The target is a phosphoglycerate mutase-like protein from Tremellomycetes. Its binding site is made mostly of loops and combines exposed hydrophobic side chains with acidic residues and histidines.

Target sequence: MSHCPTDKRIFLVRHAQAEHNVFSDWSIHDPSLTPVGRRQAGRLQDETIGSLQGTAQLLVTSPLRRTMETTLIAFPELKRRLEAEGKKVVLLDIAQEVEDLPCDTPLHPREELASSMDGMFSDLDFTGLSPDYASKQGIFDPERAAERAELVRKWLRERPEQEIVLVAHGDILRYIVDGHHSSRRWRNAEVCEFAFQAGFEDPEARLVERRSTHDKKPAVIQTPTPPTSEGSKSPGPMFAMSP

The starting binder is a nanobody (VHH): EVQLLESGGGEVQPGGSLRLSCAASGFTVSNAQMSWYRQAPGKQREWVSTILRNGGTNYAESVKGRFTISRDNAKNTLYLQMSSLRAEDTAVYYCAAIISVPSKSPTLGFRKKMYWGQGTLVTVKP

Numbering is sequential along each chain, not by an antibody scheme. All structures and binding effects here come from computation rather than measurement. Each variant makes substitutions in the template, the best binder so far, and is compared with it.

## S105G

Problem: Binder Ser105, in CDR3, grazes target His180. What does S105G do?

Solution: Predicted binding is unchanged, so the template stays. Gly105 makes no steady contact, and although the binder shifts and its Thr107 hydrogen-bonds to target His180, there is no net gain.

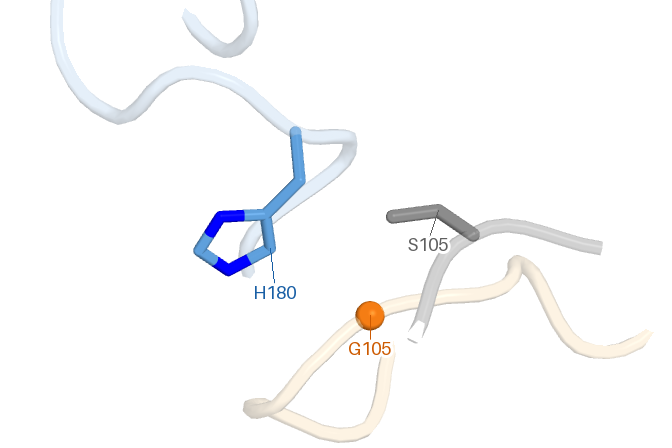
S105G near target His180, with the old binder laid onto the new pose, the old side chain gray, the new residue orange and the target blue. In every panel, a dashed line is a polar contact in that particular model; a bond that most other predictions lack is treated as absent in the text.

## S35K

Problem: Binder Ser35, in CDR1, lightly contacts target Ser27. How does S35K fare?

Solution: Predicted binding is greatly reduced, and the variant is dropped. No reliable pose emerges, perhaps because a long, charged lysine cannot fit where serine sits.

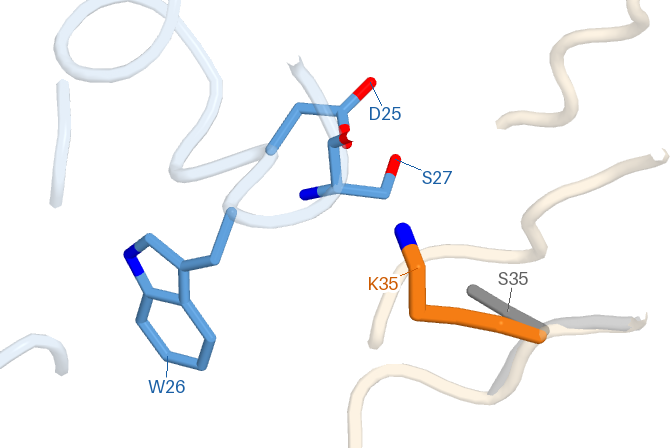
S35K laid onto the earlier pose, beside target Asp25, Trp26 and Ser27.

## R111K/M114R

Problem: In CDR3, Arg111 forms salt bridges with target Glu99 and Glu143, while Met114 rests on target Pro102. What follows from R111K/M114R?

Solution: The modelled interface deteriorates sharply, leaving no dependable pose. Lysine may span two carboxylates less well than arginine, or a charge may suit the proline surface poorly. The effects cannot be separated, and neither substitution is kept.

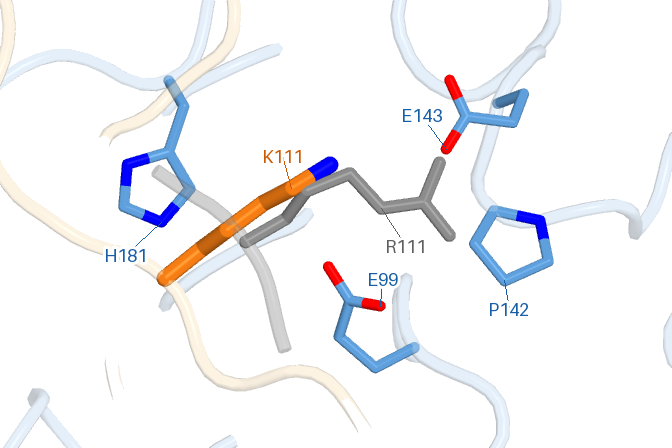
R111K with target Glu99, Pro142, Glu143 and His181.

## R53K/I99L

Problem: Neither Arg53 in CDR2 nor Ile99 in CDR3 steadily touches the target. Does R53K/I99L matter?

Solution: Predicted binding is about the same, and the template stands. Both new residues stay out of steady contact, though the pose shifts and binder Tyr37 hydrogen-bonds to the backbone of target Ser27.

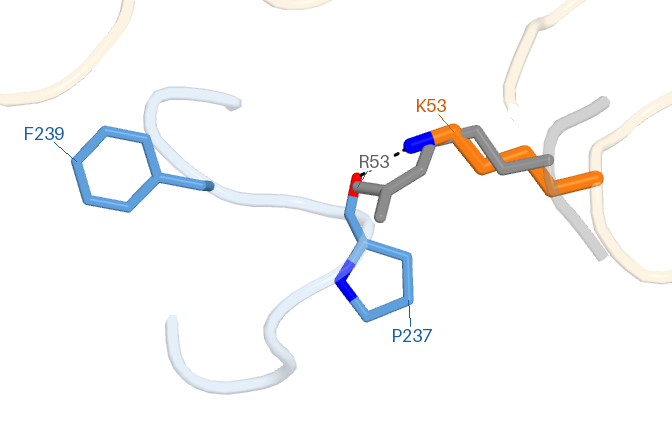
R53K near target Pro237 and Phe239.

## R53S

Problem: Binder Arg53 has no steady partner. What happens when R53S removes its length and charge?

Solution: Expected affinity holds level, and the substitution is not adopted. Serine also finds no partner, suggesting that this template asks little of the position.

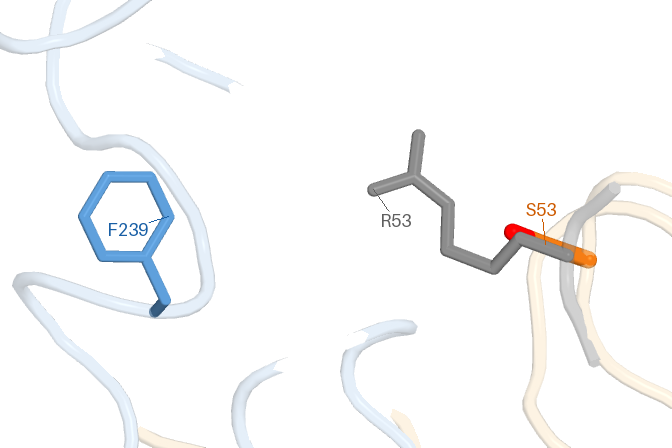
R53S near target Phe239.

## I98F

Problem: Binder Ile98, in CDR3, lies against target Trp26 and Leu101. What is the effect of I98F?

Solution: The modelled interface improves, and this variant becomes the template. Phe98 keeps both partners and also reaches target Ser27 and Pro102, so the larger ring probably fills this mostly hydrophobic patch better. As the pose shifts, binder Thr107 and Arg111 gain contacts with target His181, while binder Asn58 loses its hydrogen bond to target Asp25.

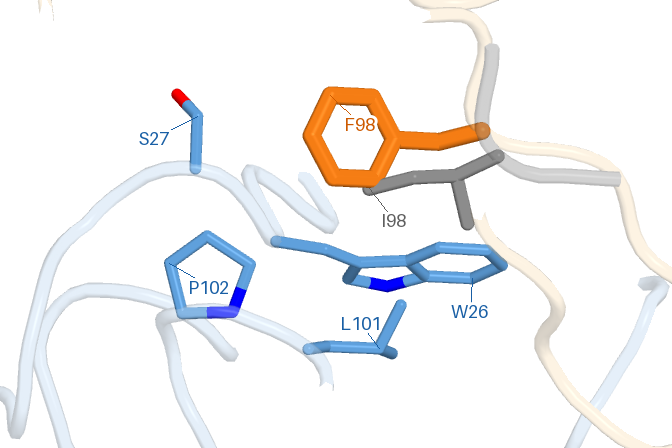
I98F among target Trp26, Ser27, Leu101 and Pro102.

## S100R/G109S

Problem: In CDR3, Ser100 touches target Lys233 and Gly109 has no steady contact. How does S100R/G109S compare?

Solution: The pair is expected to enhance affinity and is carried forward. Binder Arg100 lies against target Trp26, and binder Ser109 hydrogen-bonds to the backbone and side chain of target His181. Covering the tryptophan or anchoring the histidine loop could each help, so neither substitution takes sole credit.

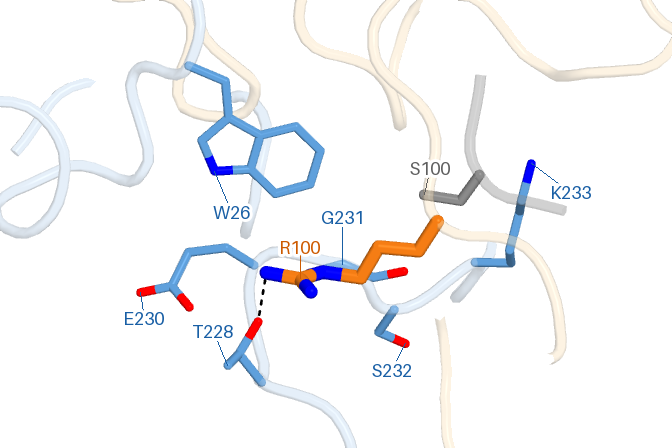
S100R with target Trp26, Glu230 and Lys233.

## N31Q

Problem: Binder Asn31, in CDR1, makes no lasting contact. What does the longer amide of N31Q do?

Solution: Predicted binding is unchanged, and Asn31 stays. Glutamine also fails to engage the target, which likely explains the tie.

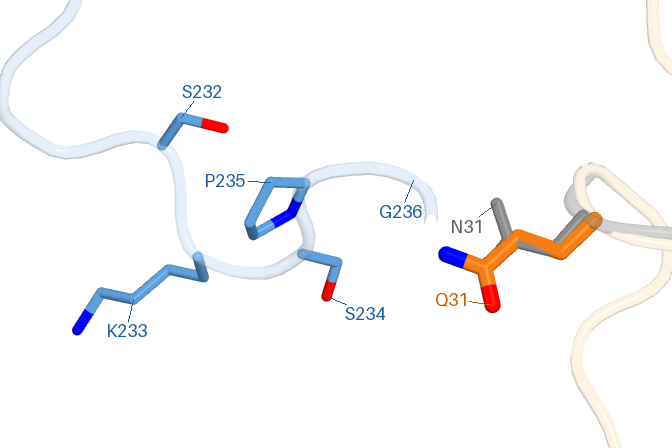
N31Q beside target residues Ser232 to Gly236.

## S105G on the current template

Problem: Binder Ser105 now hydrogen-bonds to the backbone of target His181. What does S105G do in this setting?

Solution: Predicted binding is improved, making this the new template. Gly105 has no steady contact, but the pose shifts: binder Arg100 gains target Phe239, and binder Thr107 loses a hydrogen bond to the backbone of target Ser183. These contacts do not clearly explain the gain. Glycine may allow a loop shape that helps only alongside the intervening substitutions, which would fit its earlier neutral result.

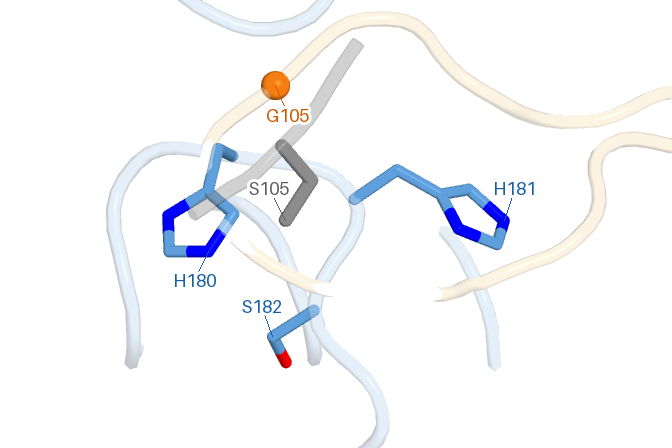
S105G with target His180, His181 and Ser182.

## R100M

Problem: Binder Arg100 contacts target Trp26, Met238, Phe239 and Met241. How does R100M, an uncharged replacement, perform?

Solution: The modelled interface is about as good, and the template is retained. Of those partners, Met100 keeps only Trp26, while binder Ser109 gains hydrogen bonds to target Arg174 and the Ser182 backbone. The charge at position 100 appears dispensable.

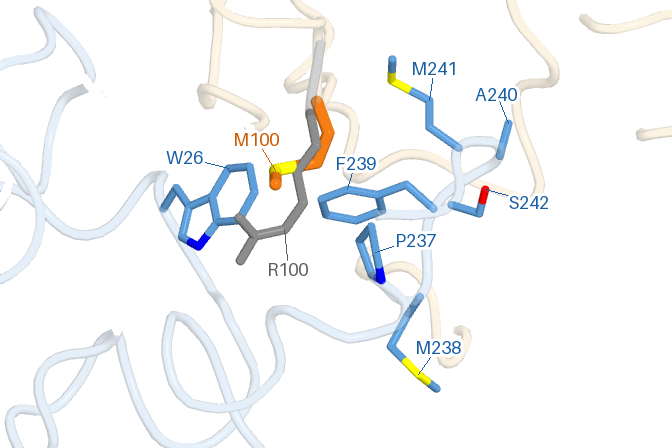
R100M with target Trp26, Met238, Phe239 and Met241.

## S109Q

Problem: Binder Ser109 sits against target His181 and hydrogen-bonds to it. What comes of S109Q?

Solution: Expected affinity is similar, so Ser109 remains. Glutamine gives up those hydrogen bonds but lies along target His181, Ser182 and Ser183, and the backbone of binder Phe110 bonds to that histidine instead. The new contacts may offset the lost ones.

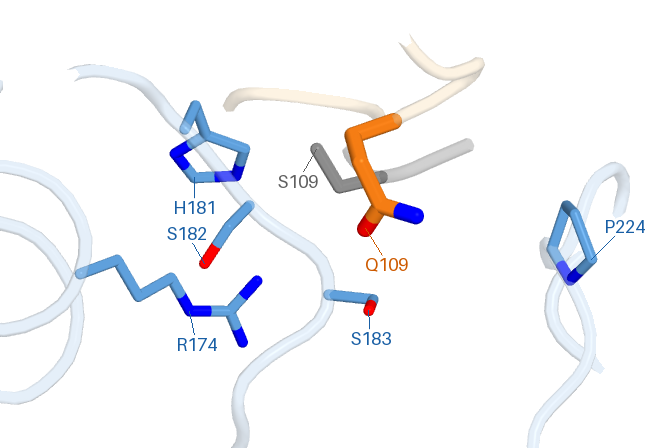
S109Q with target Arg174, His181, Ser182 and Ser183.

## R100Q

Problem: Binder Arg100 spans target Trp26 and the segment around Phe239. What if R100Q puts a neutral amide there?

Solution: Predicted binding is unchanged, as is the template. Gln100 touches only target Trp26, suggesting that arginine's other contacts add little.

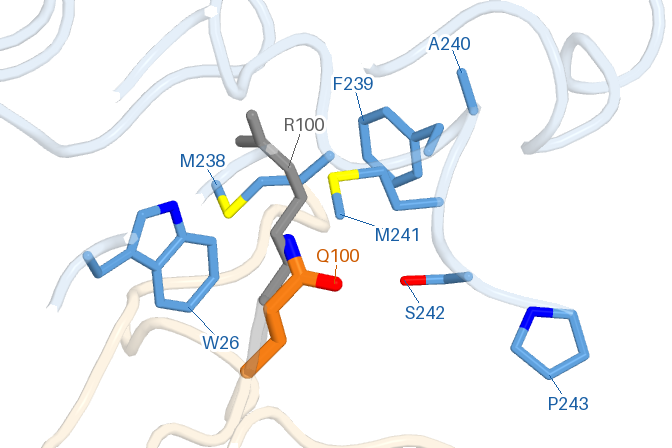
R100Q with target Trp26, Met238, Phe239 and Met241.

## R100F

Problem: What happens when R100F replaces the same arginine with an aromatic ring beside target Trp26?

Solution: The modelled interface neither improves nor deteriorates, and Arg100 stays. Phe100 also keeps only target Trp26. Chemically different side chains thus tie here, probably because each reaches the tryptophan.

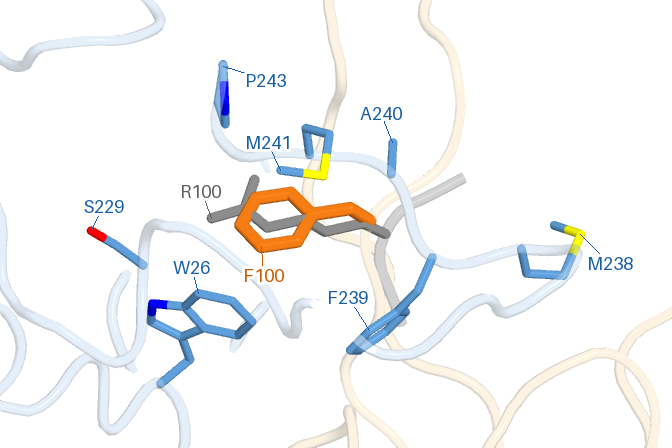
R100F with target Trp26, Met238, Phe239 and Met241.

## T50V

Problem: Binder Thr50, in CDR2, hydrogen-bonds to target Ser27. How does T50V, which swaps a hydroxyl for a methyl, fare?

Solution: It is expected to reduce affinity and is set aside. Val50 only brushes target Asp25 and Ser27, and the pose shifts. Since valine is close to threonine in shape, the lost hydrogen bond is the likely cause.

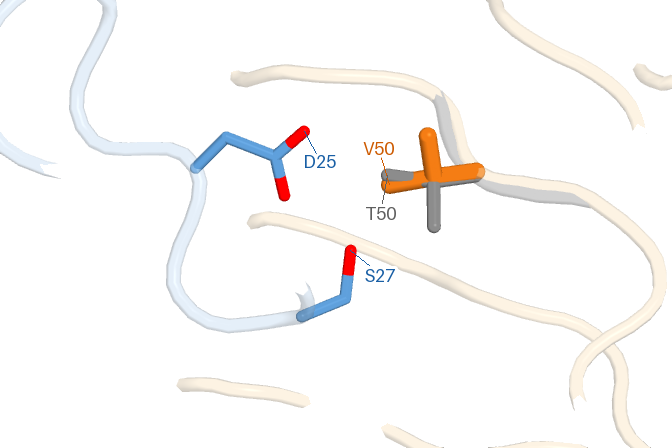
T50V near target Asp25 and Ser27, with the old binder laid onto the new pose.

## N54D/R100S

Problem: Binder Asn54, in CDR2, skims target Phe23, and binder Arg100 covers target Trp26, Met238, Phe239 and Met241. What does N54D/R100S do?

Solution: Predicted binding is reduced, so the template holds. Asp54 has no steady contact, Ser100 hardly reaches target Trp26, and binder Lys112 loses its salt bridge to target Asp171. Serine may be too short, consistent with the other variants at position 100, but adding negative charge near an acidic site could also contribute.

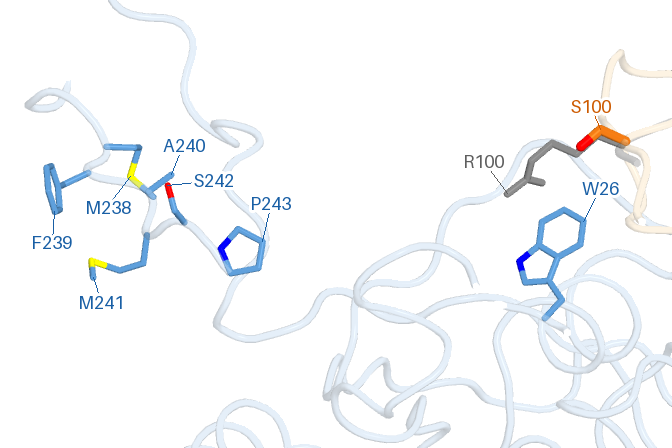
R100S with target Trp26, Met238, Phe239 and Met241.

## I99L

Problem: Binder Ile99 now makes glancing contact with target Trp26. What does I99L do alone?

Solution: Expected affinity is essentially the same, and Ile99 is kept. Leucine touches the tryptophan just as lightly, so side-chain branching seems unimportant here.

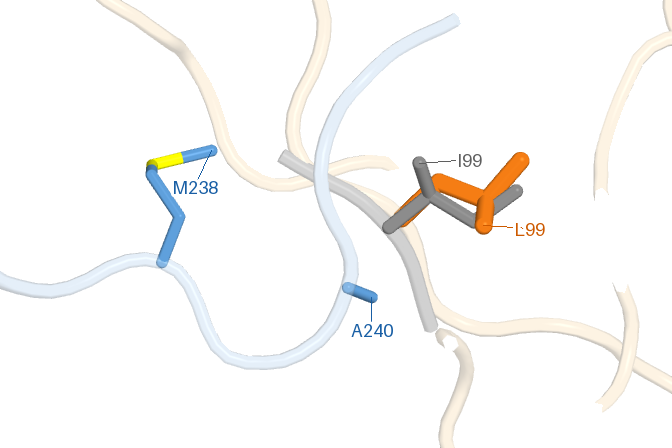
I99L near target Met238 and Ala240.

## V101L/T107H

Problem: In CDR3, Val101 has no steady partner and Thr107 hydrogen-bonds to target His180. What results from V101L/T107H?

Solution: The modelled interface deteriorates, and the pair is discarded. Leu101 remains out of contact, while His107 keeps the hydrogen bond and also rests on target His180. However, the pose shifts, binder Pro106 leaves that histidine, and binder Gln33 loses its bond to target Ser27. Extra bulk at either position may displace the loop.

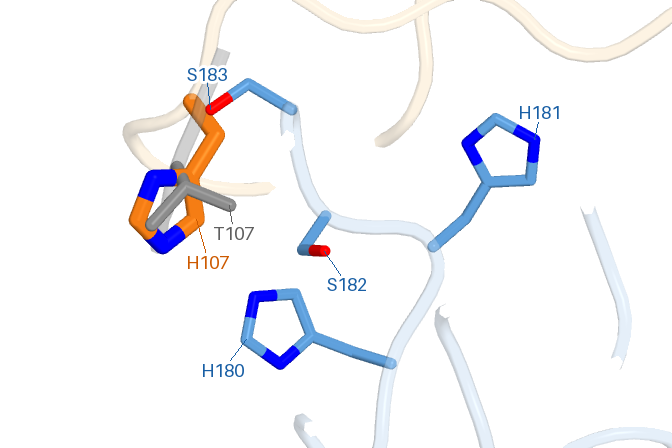
T107H with target His180, His181, Ser182 and Ser183.

## What the target wants

The best design carries I98F/S100R/S105G/G109S, and its predicted binding is greatly improved over the start, with a confidently modelled interface.

Final sequence: EVQLLESGGGEVQPGGSLRLSCAASGFTVSNAQMSWYRQAPGKQREWVSTILRNGGTNYAESVKGRFTISRDNAKNTLYLQMSSLRAEDTAVYYCAAFIRVPSKGPTLSFRKKMYWGQGTLVTVKP

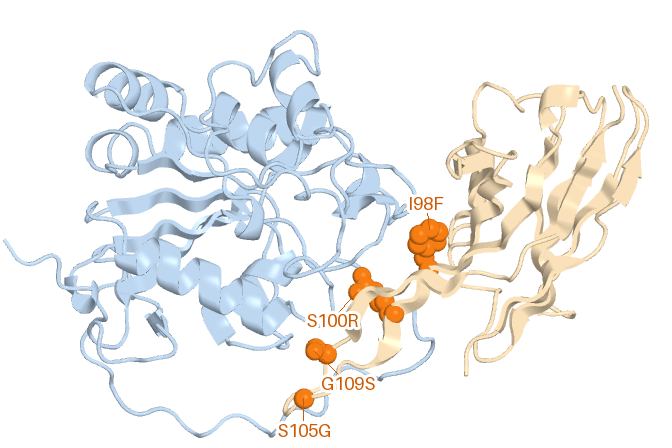
The whole final complex, with the target pale blue, the binder pale orange and the side chains that differ from the start as orange spheres.

The predictions favor a binder that covers target Trp26, Leu101 and Pro102. Phenylalanine suits binder position 98, and position 100 appears to need enough reach to touch the tryptophan, with arginine, methionine, glutamine and phenylalanine serving about equally. Nearby, binder Thr50 supplies a hydroxyl for target Ser27.

Around this core, binder Arg111 pairs with target Glu99 and Glu143, binder Lys112 with target Asp171, and binder Met114 lies on target Pro102, though no variant isolates their contributions. Facing target His180 and His181, the favored CDR3 has threonine at 107, serine or glutamine at 109 and, once the other substitutions are present, glycine at 105.

The predictions argue against lysine at binder position 35, valine at 50, and the pairs R111K/M114R, N54D/R100S and V101L/T107H.